The target was a C2 domain-containing protein from flowering plants (Mesangiospermae), and the sequence used may represent just one domain of it. Its site was a face of beta strands with adjoining loops, where leucines and a tyrosine lay among polar and charged side chains.

Target sequence: MENLLGLLRVRVCRGINLAVRDVRTSDPYVVILMGKQRLKTNVIKKNLNPEWNEDLTLYIDDPNLPIVLTVYDKDTFSQDDKMGDAEFDIKPLLEGVKMNLEGLPNGTILKKVQPSNQNCLAEESCIILNESKVVQDMYLRLRNVECGEVKLHLQWTDLSGSKSF

The starting design was an 83-residue minibinder with three helices: DEEMERMKRLFEERLRVVVKDDQGHDLALKLKRIFNHRARKLERALEEGASEELIELRRRELRKALEFIDIAYVEVMERRARQ

The two are predicted to dock like this:
């Protein structure tokens, strides 16, 4: 029996002040890795503040598996350079899903996650009820690079549909 | 059941597209197994004359699996449009 909890829609919104790797061009794209799942955005040419606005959907059967985001600089003739990486944790989002009681008004903040030395959050990230969906915005500070952030918008869709007996 | 048969046709239609996509392939296979399992549960509930509450629960579960393949399908189509 498949042990699927749900779908995590990761909207890779944009990169912010990405680090230069190619003196004349920077052609960034994002790869998200979780276990055996590897998803990537399209490449945006010549832009250190790219606006991808692209949905990458992960299936979630084990929320404890690390989710790693890496920004790459596409190179036509050599190996792509890394423009930084980050990890993000969806367990708080799933905890917010459990707190989503019927009748809560649109815009209710279900949970807040603070930046810390144990995560890549650049600022407070709220888990919010938006039109019957549990969502979360994240600004991730990229590691292993001198600068750069990536904005994500997460949306959870639960598989159960209703209780099983 | 007319709704169940409609859902089966829509699921198969979406599945054919998603299963061929490099990024959607694994999810498509998982959803195929889940959809088929839930469809069998609905069929059994109908055959056994289960309560209307249980039958509607099984329908909602099946609709959710159809929703998932549709999410994957839309993403594949959006990716192809950008190419």
């Amino acid at each position: 029996m498949e042990n699927l909890l749900g779908l995590l829609r990761v909207r890779v919104c944009r990169g912010i002040n990405l680090a230069v790797r190619d003196v004349r061009t920077s052609d960034p794209y994002v790869v998200i890795l979780m276990g055996k799942q590897r998803l990537k955005t399209n490449v945006i040419k010549k832009n250190l503040n790219p606006e991808w606005n692209e949905d990458l959907t992960l299936y979630i059967d084990d929320p404890n598996l690390p989710i790693v985001l890496t920004v790459y600089d596409k190179d036509t003739f050599s190996q792509d350079d890394k423009m930084g990486d980050a990890e993000f944790d969806i367990k708080p989002l799933l905890e917010g899903v459990k707190m989503n009681l019927e009748g809560l008004p649109n815009g209710t903040i279900l949970k807040k996650v603070q930046p810390s030395n144990q995560n890549c959050l650049a600022e407070e990230s709220c888990i919010i009820l938006n039109e019957s969906k549990v969502v979360q915005d994240m600004y991730l500070r990229l590691r292993n690079v001198e600068c750069g952030e990536v904005k994500l918008h997460l949306q959870w869709t639960d598989l159960s549909g209703s209780k099983s007996f | 059941d007319e709704e169940m048969e409609r859902m089966k046709r829509l699921f198969e239609e979406r599945l054919r597209v998603v299963v061929k996509d490099d990024q959607g392939h694994d999810l498509a296979l998982k959803l195929k197994r889940i959809f088929n399992h839930r469809a069998r549960k609905l069929e059994r509930a109908l055959e056994e004359g289960a309560s209307e509450e249980l039958i509607e629960l099984r329908r909602r579960e099946l609709r959710k699996a159809l929703e998932f393949i549709d999410i994957a399908y839309v993403e594949v189509m959006e990716r192809r449009a950008r190419q």

Every structure and every statement about binding here came from computational prediction, and none from measurement. Each design was made from the best one so far, called the template, and compared with it.

In the starting model, the binder's second helix lay against the target's Glu2, Leu4 and Tyr59. Its third helix crossed Leu159, Leu7 and Thr57, and Gln23, in the loop before the second helix, reached the target's Leu39 and Lys40.

R16A left predicted binding about the same. Binder position 16 was in the first helix, and neither arginine nor alanine made a lasting contact with the target. Removing a long, charged side chain there apparently took nothing from the interface. The starting design remained the template.

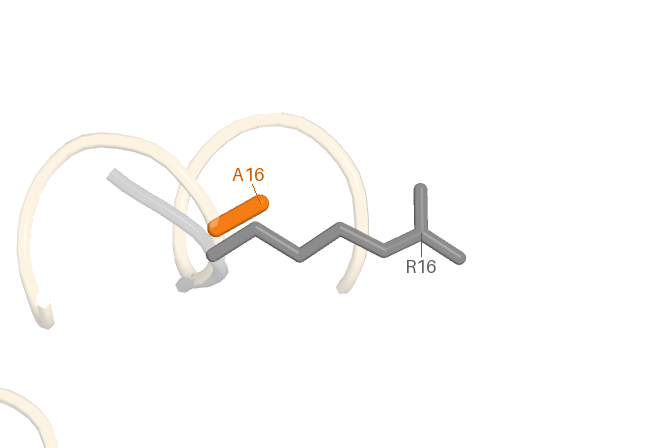
R16A, with no target residue near enough to draw; in the close-ups, old side chains are gray, new ones orange and target residues blue. In every panel, a dashed line is a polar contact in that particular model; the text counts only contacts that most of the models share.

L57N+F68L scored above the starting design. Both replacements were in the third helix. Leu57 had only grazed the target's Lys163, whereas Asn57 formed a hydrogen bond with Ser162. Phe68 had spread across the target's Leu4, Gly6, Leu7, Thr157, Asp158 and Leu159, while the smaller Leu68 touched just Leu7 and Leu159.

A leucine may have fitted more comfortably between the two target leucines, or the new hydrogen bond may have helped, but the paired change could not separate these effects. This design became the template.

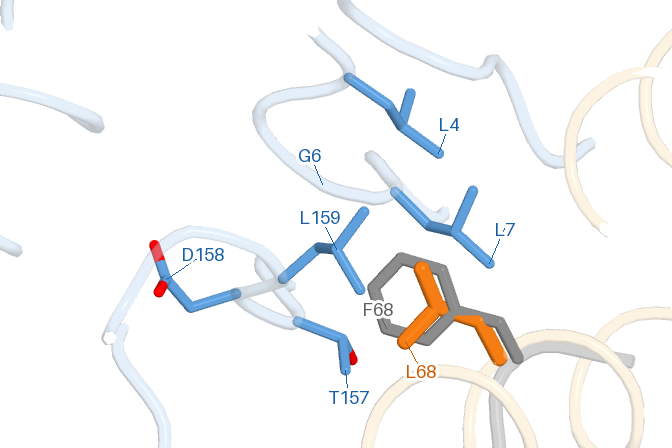
F68L beside the target's Leu4, Gly6, Leu7, Thr157, Asp158 and Leu159.

With L68W, the modelled interaction got much weaker. Tryptophan still packed against the target's Leu7 and Leu159, but contacts along the binder's second helix disappeared. Lys30 lost its salt bridge to the target's Asp61, and Ile34 and Arg38 no longer rested on Leu159. The bulky indole ring probably kept the neighbouring helix from settling onto the surface, so Leu68 was retained.

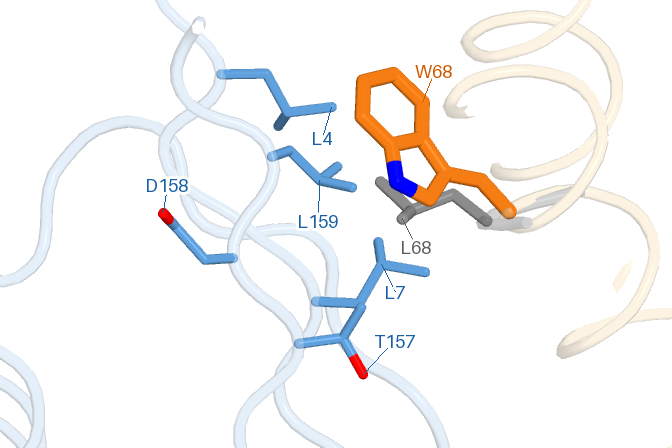
L68W with target residues Leu4, Leu7, Thr157, Asp158 and Leu159.

M4L+A65V gave a better predicted binder. Binder position 4, in the first helix, had no persistent target contact as methionine or leucine. At position 65, in the third helix, valine only brushed the target's Leu159, as alanine had. Elsewhere, the binder's Glu67 began to pack on Thr157, and its Lys64 lost a hydrogen bond to the backbone of Asp158.

These contacts did not readily explain the gain, which may have reflected packing within the binder. Both replacements were carried forward in the new template.

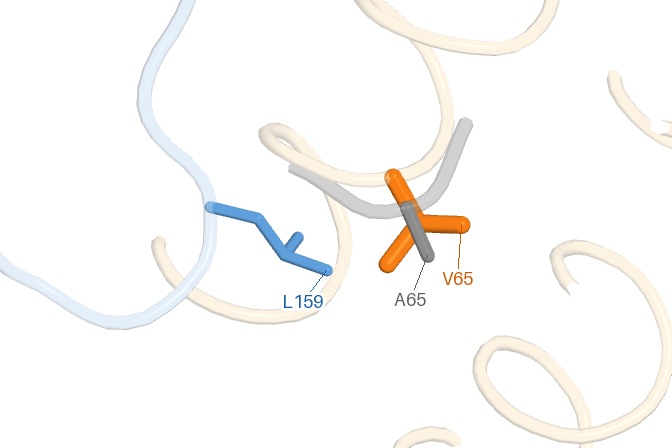
A65V next to the target's Leu159.

K64R+I69M scored level with the template. In the third helix, Lys64 had packed against the target's Leu159. Arginine kept that contact, reached Gly161, and formed a salt bridge and a backbone hydrogen bond with Asp158. Position 69 stayed clear of the target with either side chain.

The binder's Leu68 picked up Thr157, but Glu67 lost both that residue and its salt bridge to the target's Lys133. Gains and losses may have cancelled, and the pair was not kept.

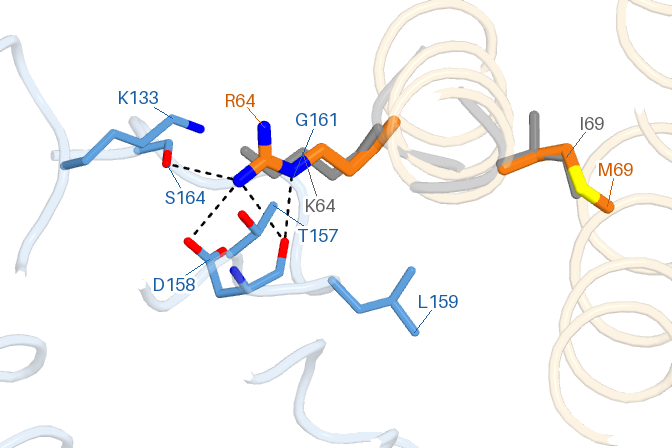
K64R+I69M with the target's Lys133, Thr157, Asp158, Leu159, Gly161 and Ser164.

D26Y+E67H was less likely to bind, by the model. Asp26, in the second helix, had hardly touched the target's Tyr59, and tyrosine managed only glancing contacts with Tyr59 and Lys36. In the third helix, Glu67 had paired with the target's Lys133 and packed on Thr157. His67 merely skimmed Thr157, although the binder's Leu68 gained contact with it.

Histidine could not supply the negative charge that complemented Lys133. That was a plausible cost, but the salt bridge had also vanished in the preceding design without a net penalty, and Tyr26 may have contributed. The template was unchanged.

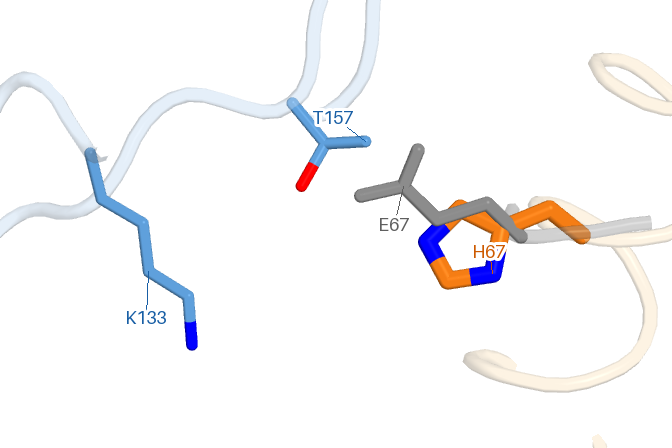
E67H near the target's Lys133 and Thr157.

G24Y was predicted to boost binding. Gly24, in the loop leading into the second helix, had made no stable contact with the target. Tyrosine packed against the target's Leu39 and Thr57 and formed a hydrogen bond to the backbone of Thr57.

Tyrosine combines a broad ring that can cover nonpolar surface with a hydroxyl that can satisfy an exposed backbone group, and this patch appeared to suit both. As the sole replacement, it could be credited with the gain, and it joined the template.

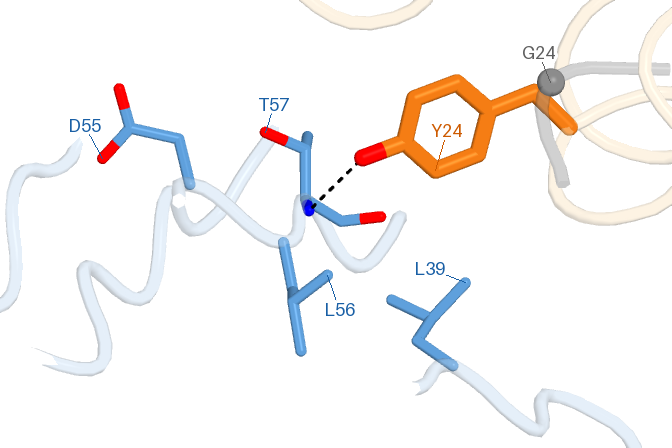
G24Y alongside the target's Leu39, Asp55, Leu56 and Thr57.

I71V+E75L fell far below the template in predicted binding. Both positions were in the third helix. Ile71 had packed on the target's Leu7 and Thr157, and the shorter valine reached only Leu7. Glu75 had hydrogen-bonded to the target's Thr57, despite sitting near the like charge of Asp55. Leu75 packed against both residues but could not form that bond.

Neither relief of the charge repulsion nor a new hydrogen bond from the binder's Arg82 to the backbone of the target's Asn53 was enough to compensate. The lost polar contact, the thinner packing or both could have been responsible, and the design was set aside.

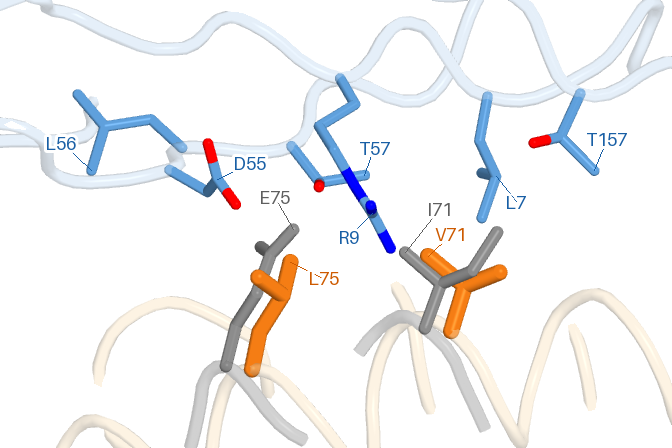
I71V+E75L with the target's Leu7, Arg9, Asp55, Leu56, Thr57 and Thr157.

L27V made a much poorer predicted binder. Leu27, in the second helix, packed against the target's Tyr59, and valine did too, so the contacts alone did not account for the drop. Valine is shorter, branches closer to the backbone and is less favourable in a helix. It may have covered the ring less well or disturbed the local helix. Leucine stayed.

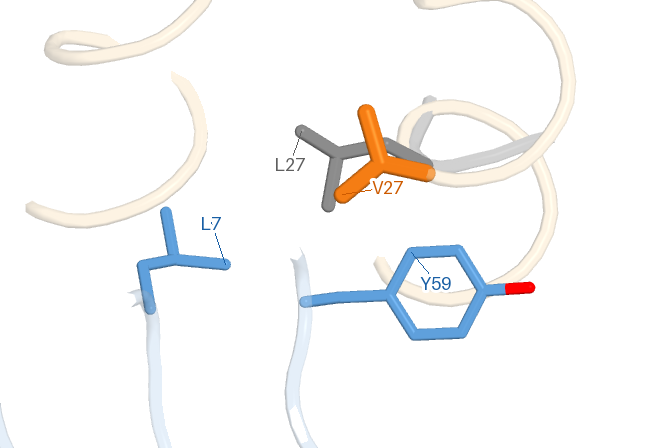
L27V beside the target's Leu7 and Tyr59.

After R33L, the modelled interaction was essentially unchanged. Arg33, in the second helix, had packed against the target's Glu2 and formed a salt bridge with it. Leucine made no lasting contact, and the binder's Lys30 also lost its bridge to Glu2. However, the binder's His37 and Arg38 now packed on Glu2, with Arg38 supplying a new salt bridge. This acidic residue near the target's N-terminus seemed able to switch partners. The template kept Arg33.

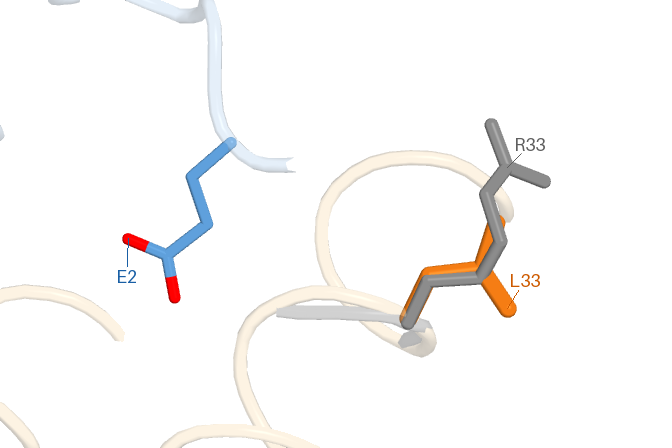
R33L and the target's Glu2.

L27D+R38K was far less likely to bind, by the model. In the template, these second-helix positions had packed on the target's Tyr59 and Leu159, respectively. The new design could not be placed reliably on the target, so its contacts could not be read. Arginine to lysine preserved the charge, whereas aspartate put a short, charged group where leucine had covered an aromatic ring. Given the result with valine, position 27 was the likelier cause. Neither replacement was kept.

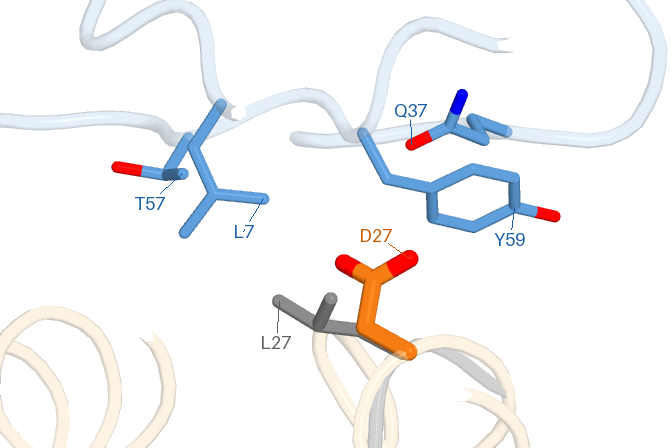
L27D laid onto the template's pose, with the target's Leu7, Gln37, Thr57 and Tyr59.

Q23M+R38Q neither strengthened nor weakened predicted binding appreciably. In the binder's loop, Gln23 had packed on the target's Leu39 and hydrogen-bonded to the backbone of Lys40. Methionine gave up that bond but packed on both residues. Gln38 lost the contact that arginine had made with the target's Leu159.

Nonpolar packing may have stood in for the hydrogen bond, and Arg38 appeared dispensable in this combination, which added to the suspicion of Asp27 in the previous design. The template stood.

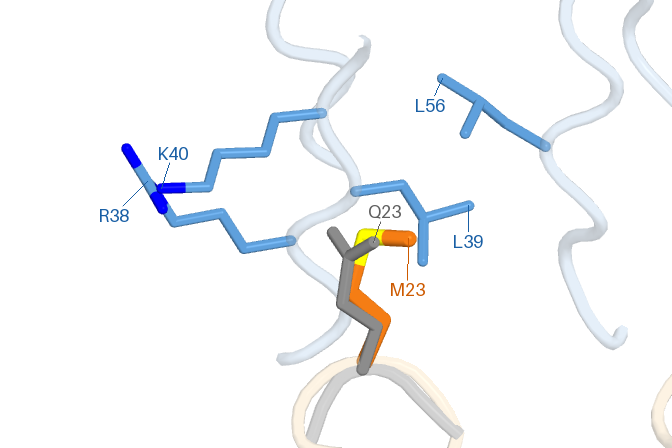
Q23M with the target's Arg38, Leu39, Lys40 and Leu56.

Y24S+R33Q was predicted to diminish binding sharply. Serine lost the packing on the target's Leu39 and Thr57 and the backbone hydrogen bond that Tyr24 had provided. Gln33 lost contact with the target's Glu2, and as with R33L, the binder's Lys30 gave up its salt bridge there while Arg38 formed one. The binder's Glu75 gained packing on Leu56 and Thr57 and no longer lay close to the charge of Asp55.

Since removing Arg33 had been tolerated and adding Tyr24 had helped, the missing tyrosine was the more probable cause. Serine had a hydroxyl but lacked the ring and the reach. The design was dropped.

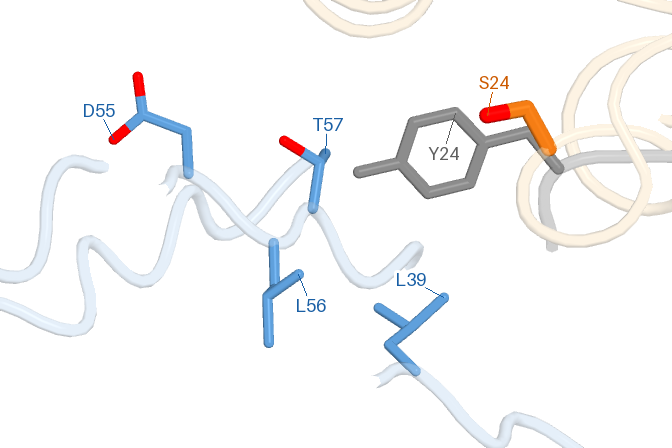
Y24S near the target's Leu39, Asp55, Leu56 and Thr57.

L27N scored far below the template. Asparagine still touched the target's Tyr59 and added a hydrogen bond to Gln37, and the binder's Leu31 came into contact with Tyr59. Meanwhile, the binder's Lys30 lost its packing on Tyr59 and its salt bridge to Glu2, and Ile34 lost Leu159.

The second helix seemed to have shifted to a less favourable position. Together with the valine and aspartate designs, this suggested that position 27 needed the length and shape of leucine as well as its hydrophobicity. Leu27 was again retained.

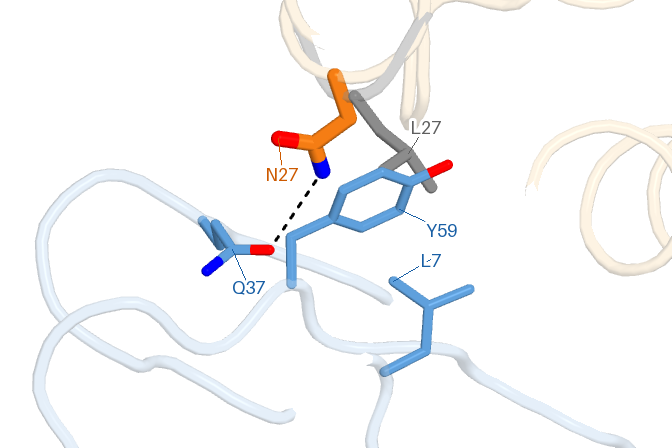
L27N with the target's Leu7, Gln37 and Tyr59.

K64H made little difference to the modelled interaction. Where lysine had packed on the target's Leu159, histidine hydrogen-bonded to the backbones of Asp158, Leu159 and Gly161 and packed against Ser160 and Gly161. At the same time, the binder's Arg38 lost Leu159, Glu67 lost its salt bridge to Lys133, and Ile71 lost Leu7. As with arginine at position 64, closer engagement of the target's C-terminal tail came with losses elsewhere. Lys64 remained in the template.

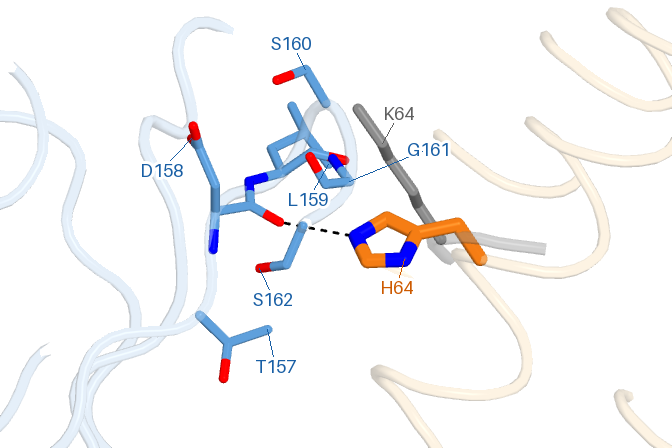
K64H beside the target's Thr157, Asp158, Leu159, Ser160, Gly161 and Ser162.

V65L+I71V was about as likely to bind as the template, by the model. Leu65 packed on the target's Leu159, which valine had only grazed, and Val71 kept both of isoleucine's partners, Leu7 and Thr157. The binder's Lys30 gained packing on Asp61 and its Glu75 on Arg9, while Ile34 lost Leu159.

That Val71 was tolerated here pointed to E75L as the likelier source of the large drop with I71V+E75L, although Leu65 might have masked a cost. This pair was not carried forward.

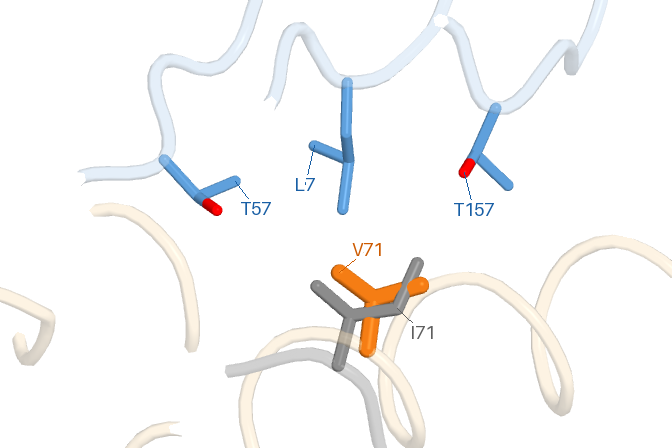
I71V with the target's Leu7, Thr57 and Thr157.

The best design overall carried M4L+G24Y+L57N+A65V+F68L. It was a far better predicted binder than the starting design, and its interface was modelled with confidence.

Final sequence: DEELERMKRLFEERLRVVVKDDQYHDLALKLKRIFNHRARKLERALEEGASEELIENRRRELRKVLELIDIAYVEVMERRARQ

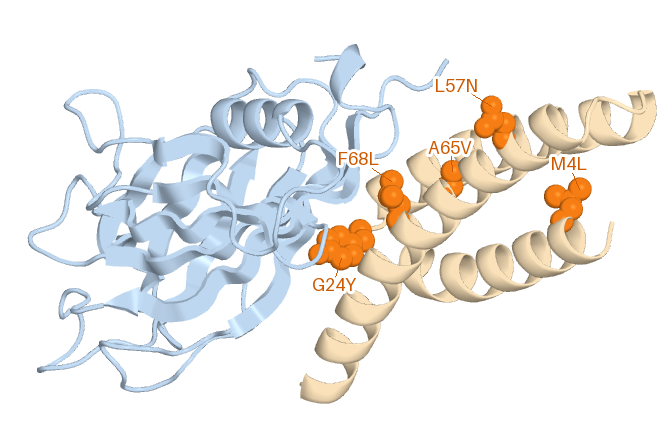
The final complex, with the target in pale blue, the binder in pale orange and the side chains that differ from the start as orange spheres.

For this target, the predictions favored well-fitted hydrophobic contacts supported by polar ones. The clearest preferences were leucine at binder position 27, against the target's Tyr59; tyrosine at 24, covering Leu39 and bonding to the backbone of Thr57; and leucine at 68, between Leu7 and Leu159. Nonpolar side chains at binder positions 34 and 71 extended this packing over the target's Leu4, Leu159, Leu7 and Thr157.

Around that core, the best model paired the binder's Lys30 with the target's Glu2 and Asp61, and its Glu75 with Thr57. Glu67 faced the target's Lys133, though that salt bridge was not always needed. Binder positions 16, 23, 33, 38, 64 and 69 accepted other side chains in at least one design with little predicted effect.

The predictions argued against shorter or polar residues at binder position 27 and tryptophan at 68. Less directly, they discouraged a small residue at 24 and the loss of hydrogen bonding at 75. Extra bonds to the target's tail brought no predicted advantage when contacts elsewhere were given up.